User: What chemical problem does bacterial single-stranded DNA-binding protein pose for a minibinder?

Reply: The site mixes hydrophobic and charged side chains on β-strands with an acidic tail, so a binder must cover nonpolar surface without stranding charges away from water. All structures and binding outcomes here are computed predictions, not measurements.

User: Here is the target: MNVNKAIVMGNLTRDPETRTLPSGQTVTSFSLATNRFWTDKESGEKKKQAEYHNIIAWGRLGEISQQFLKKGSLVYVEGRLQTKNWQDPQGNKKTRTEIVTEMLQLGPRPGGTRMEQSEKEKPNEENPVSNEINVEEIPF

And the starting binder, our first parent, with two helices: SAAARAAEVRQGYRNLRFLRRVMLNRLAYLIREKGLSPRQARRRYREIMRILRDVERQIKVIQ

What does F18D/L19E/R42E do?

Reply: Binder Phe18 lies against target Met9, Leu74, Tyr76 and the Gln105–Pro108 stretch. Leu19 shares Met9 and Tyr76, while Arg42 touches target Phe140. The mutant ranks far worse, with no reliable binding mode. Burying carboxylates on a hydrophobic patch is probably costly, though no single mutation can be blamed.

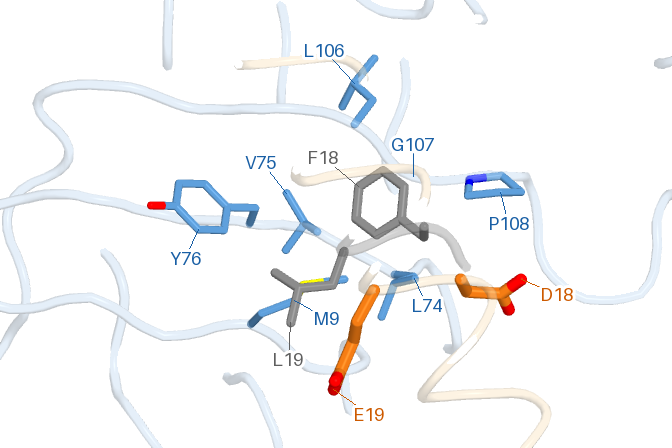
F18D and L19E near target Met9, Leu74 and Tyr76, with old side chains gray, new ones orange and target residues blue. Only one of the repeated predictions is pictured each time, with dashes for its possible hydrogen bonds; the text goes by what most predictions agree on, which may be fewer bonds.

User: How about N15E/K34G/V55A?

Reply: Binder Asn15 touches target Leu74, Lys34 forms a salt bridge with target Glu125, and Val55 has no steady partner. Predicted affinity is about unchanged. The pose shifts, Glu15 still meets Leu74, and the salt bridge disappears, suggesting it is dispensable.

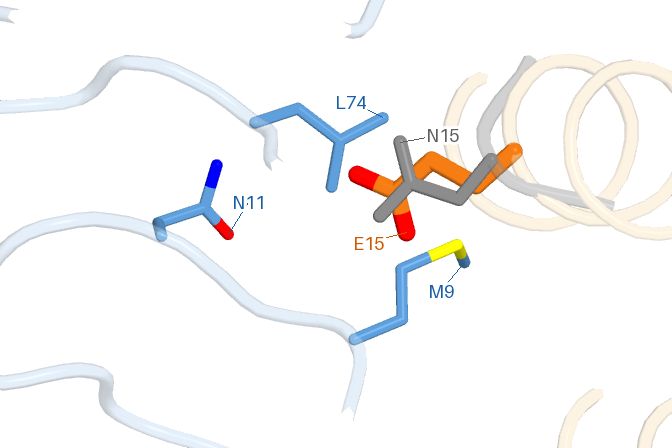
N15E beside target Met9, Asn11 and Leu74.

User: And F18W/V22T/I62L?

Reply: Besides Phe18 on its patch, this changes Val22, against target Tyr76 and Gln105, and Ile62, against target Phe37. The mutant outperforms in silico and becomes the parent. Trp18 keeps the ring's contacts and adds a hydrogen bond to the target's Leu106 backbone. Thr22 retains Gln105, Leu62 retains Phe37, and binder Arg44 replaces Arg26 as the partner of target Glu78. The indole's hydrogen bond may help, but the three mutations share the credit.

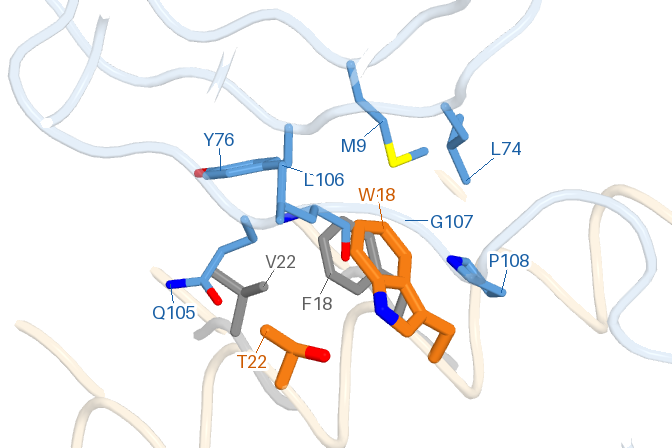
F18W and V22T with target Tyr76, Gln105 and Leu106.

User: What about R26I/E47Q?

Reply: Binder Arg26 now rests against target Met103, and Glu47 grazes target Ile7. The predicted effect is negative. Ile26 touches Tyr76 and Met103, Gln47 has no steady contact, and a shifted pose brings binder Arg5 near target Lys46. That pairing of like charges may contribute.

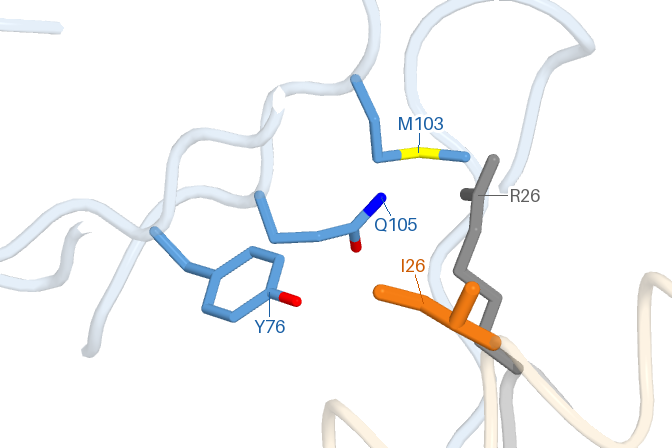
R26I with target Tyr76, Met103 and Gln105.

User: What happens with V61S?

Reply: Binder Val61 nestles against target Phe37 and Trp38, its backbone hydrogen-bonded to target Lys46. The mutation is predicted to destabilize the complex severely, and no dependable pose emerges. A small hydroxyl side chain probably covers those aromatic rings poorly.

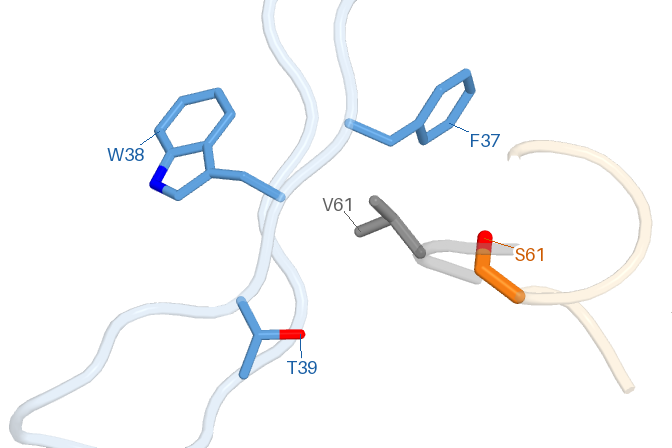
V61S near target Phe37, Trp38 and Thr39.

User: And R26L, at the arginine touching target Met103?

Reply: It ranks far worse, and the binder's placement becomes uncertain. Although leucine seems a natural partner for methionine, this position may need polar character.

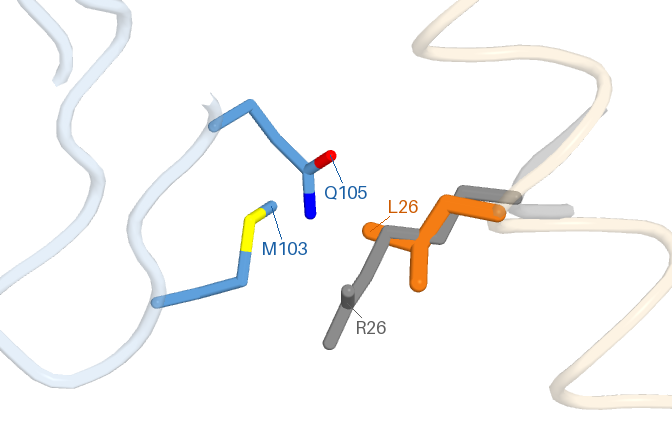
R26L near target Met103 and Gln105.

User: What does L62A do to the binder leucine against target Phe37?

Reply: Predicted affinity is much lower. Ala62 still reaches Phe37, but a methyl group presumably buries too little of the ring.

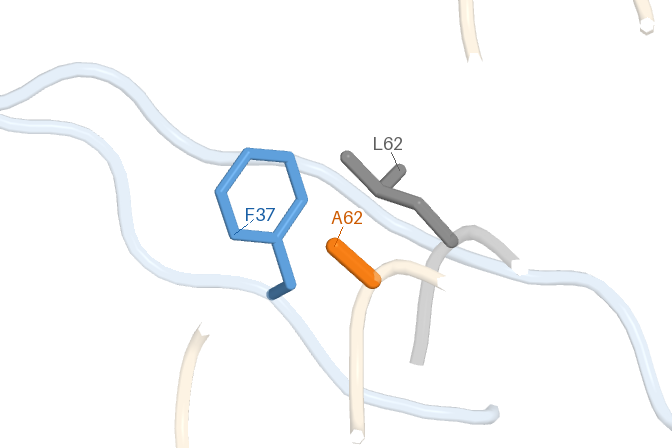
L62A beside target Phe37.

User: How does Y45E fare?

Reply: Binder Tyr45 leans on Phe140 at the target's tip. The mutant ranks about level with the parent. Glu45 has no steady partner, and the pose shifts, losing some contacts while binder Val9 gains target Phe37. Such new contacts may compensate.

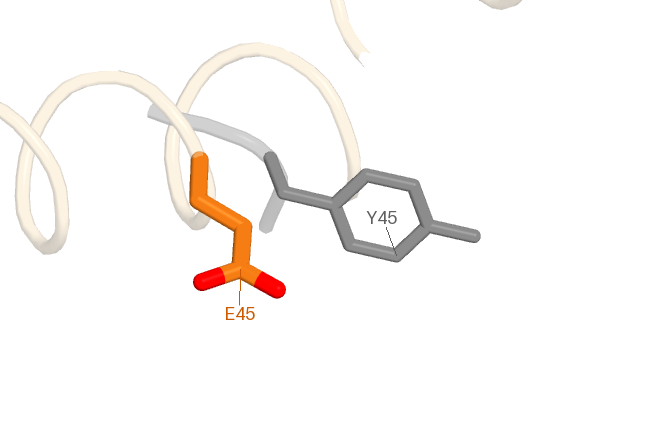
Y45E, with the old binder laid onto the new pose and no target residue close enough to draw.

User: What about I51M/V61K?

Reply: Binder Ile51 touches target Ile7, and Val61 sits against Phe37 and Trp38. The mutant underperforms badly in silico, without a credible pose. Lysine, like serine, may be too polar for position 61, though Met51 could also contribute.

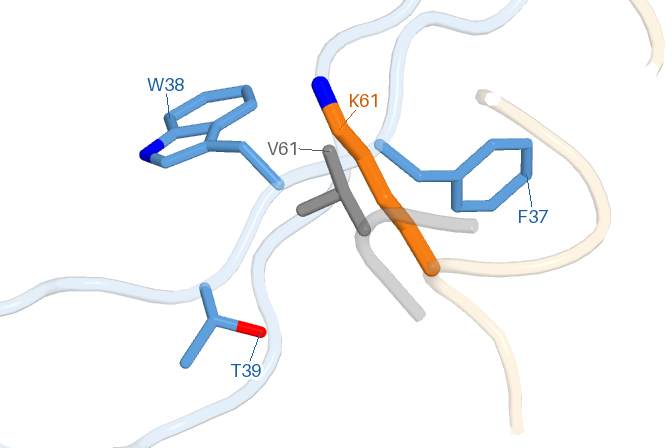
V61K near target Phe37, Trp38 and Thr39.

User: And R26F, putting a ring where arginine meets target Met103?

Reply: The predicted effect is strongly negative, with no trustworthy placement. Every purely hydrophobic replacement so far comes with a loss, which again suggests a need for polarity.

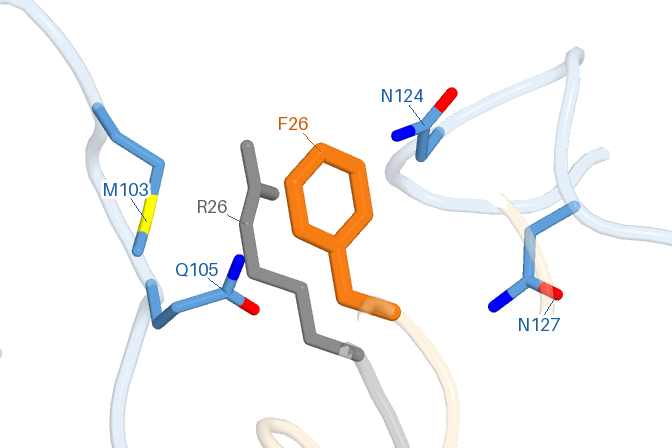
R26F with target Met103, Gln105, Asn124 and Asn127.

User: What does W18F/R44A/L62I do?

Reply: Binder Trp18 hydrogen-bonds to target Leu106, Arg44 pairs with target Glu78, and Leu62 touches target Phe37. The mutant ranks far worse. Phe18 and Ile62 keep their nonpolar contacts, but the hydrogen bond goes, and Arg26 takes Glu78 back from position 44. The lost polar contacts may matter, though their effects cannot be separated.

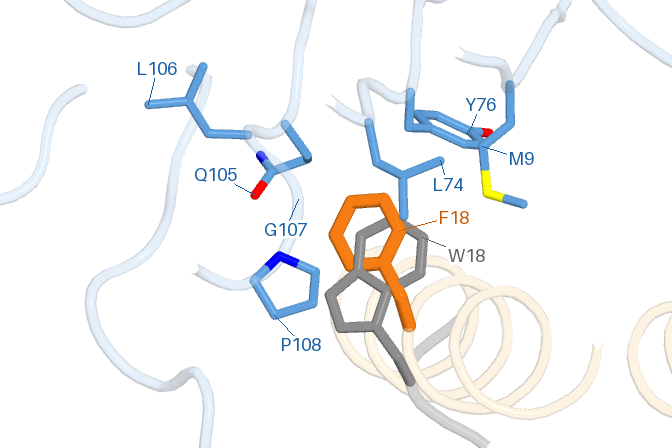
W18F with target Met9, Tyr76 and Leu106.

User: How about W18Q, at that same tryptophan on the Met9 and Leu74 patch?

Reply: Predicted affinity falls sharply, and the pose is unresolved. Glutamine can donate a hydrogen bond too, so the missing ingredient is probably the broad aromatic surface.

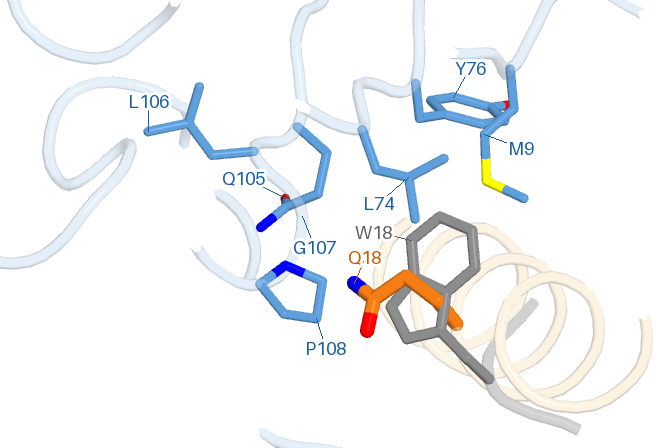
W18Q near target Met9, Leu74 and Leu106.

User: And A4E/R5F?

Reply: Binder Ala4 has no steady partner, and Arg5 only brushes target Lys46. The pair is predicted to stabilize the complex and is carried into the parent. Glu4 makes no lasting contact, Phe5 lies against Lys46, and the binder's Leu62 backbone gains a hydrogen bond to that lysine. Trading a positive charge for a ring plausibly suits the lysine, though Glu4 may help too.

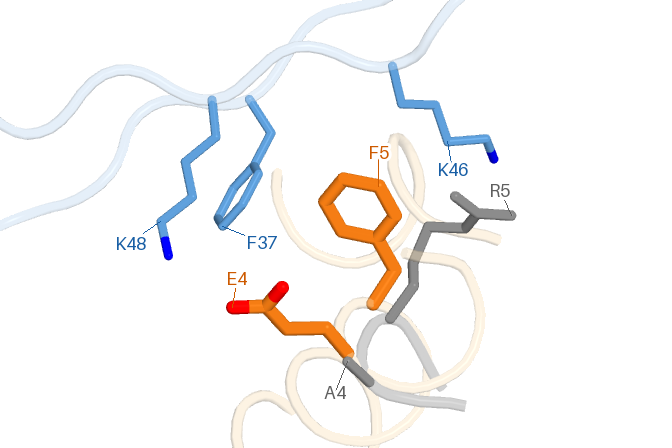
R5F and A4E near target Phe37, Lys46 and Lys48.

User: What happens with R26H, again at the arginine against target Met103?

Reply: This mutant ranks better and becomes the parent. His26 touches target Pro128, while binder Met23 picks up Met103. A compact polar ring may fit beside the tail in a way that long arginine and the hydrophobic replacements do not.

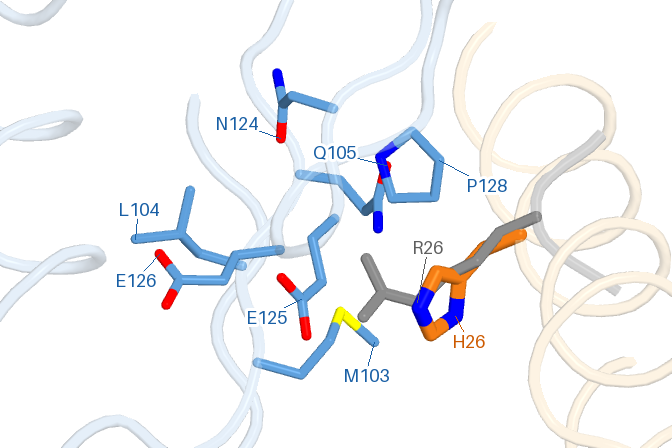
R26H with target Met103, Glu125 and Pro128.

User: What about Y29F?

Reply: Binder Tyr29 touches target Glu125 and Pro128 and hydrogen-bonds to the Glu125 backbone. The predicted effect is neutral, so the parent stays. Phe29 loses that bond but lies along target Pro123, Asn124 and Glu125, suggesting the hydroxyl is optional.

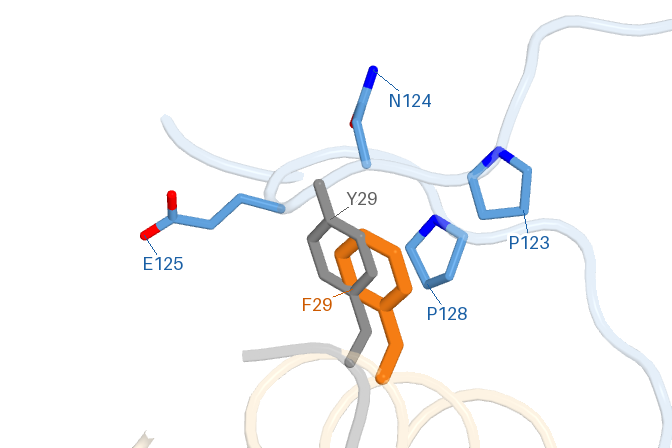
Y29F with target Pro123, Asn124, Glu125 and Pro128.

User: And F5R/W18F/H26R?

Reply: These binder residues contact target Lys46, the patch around Leu106, and Pro128, respectively. The mutant underperforms by a wide margin in silico. The pose shifts, Arg5 scarcely reaches Lys46, Phe18 lacks the backbone hydrogen bond, and Arg26 returns to Met103. The Thr22 bond to target Gln105 and the Arg44 bridge to target Glu78 also vanish. This fits the earlier gains without isolating any mutation.

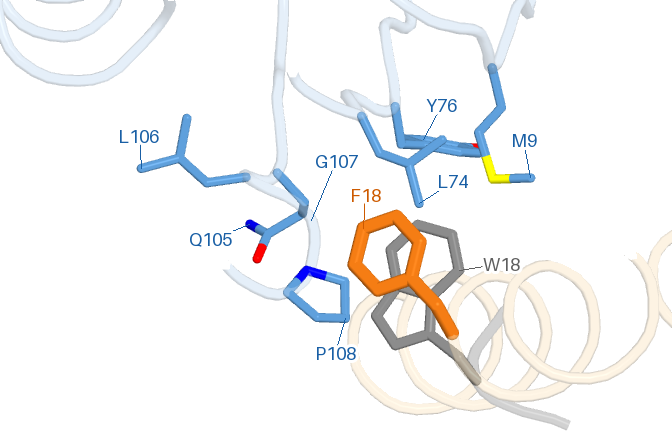
W18F with target Leu74, Tyr76 and Leu106.

User: Which design is best overall?

Reply: The parent carrying A4E/R5F/F18W/V22T/R26H/I62L, which ranks far better than the start and has a confidently predicted interface.

Its sequence is: SAAEFAAEVRQGYRNLRWLRRTMLNHLAYLIREKGLSPRQARRRYREIMRILRDVERQIKVLQ

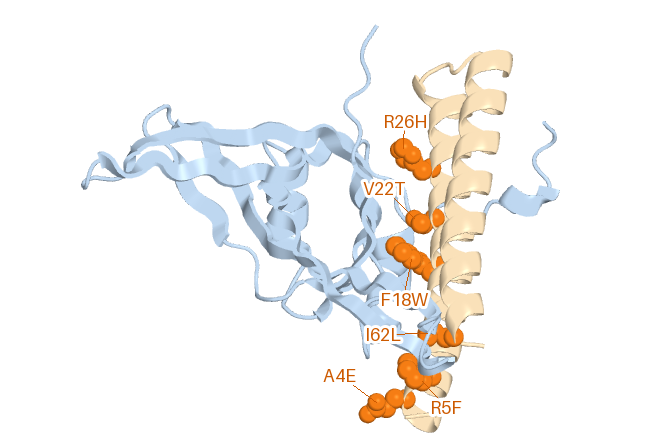
The whole final complex, with the target pale blue, the binder pale orange and side chains that differ from the start as orange spheres.

User: So what does this target want from a binder?

Reply: The predictions favor two hydrophobic anchors. One is an aromatic at binder position 18, over target Met9 and Leu74, preferably tryptophan with its hydrogen bond to Leu106. The other is Val61 with Leu62, covering target Phe37 and Trp38. They also favor histidine at 26 and, less certainly, Phe5 beside target Lys46 and Arg44 opposite target Glu78. The tail contacts of binder Lys34, Tyr45 and the Tyr29 hydroxyl appear negotiable. The predictions argue against small polar or charged side chains at 18, polar or charged ones at 61, alanine at 62, and purely hydrophobic ones at 26.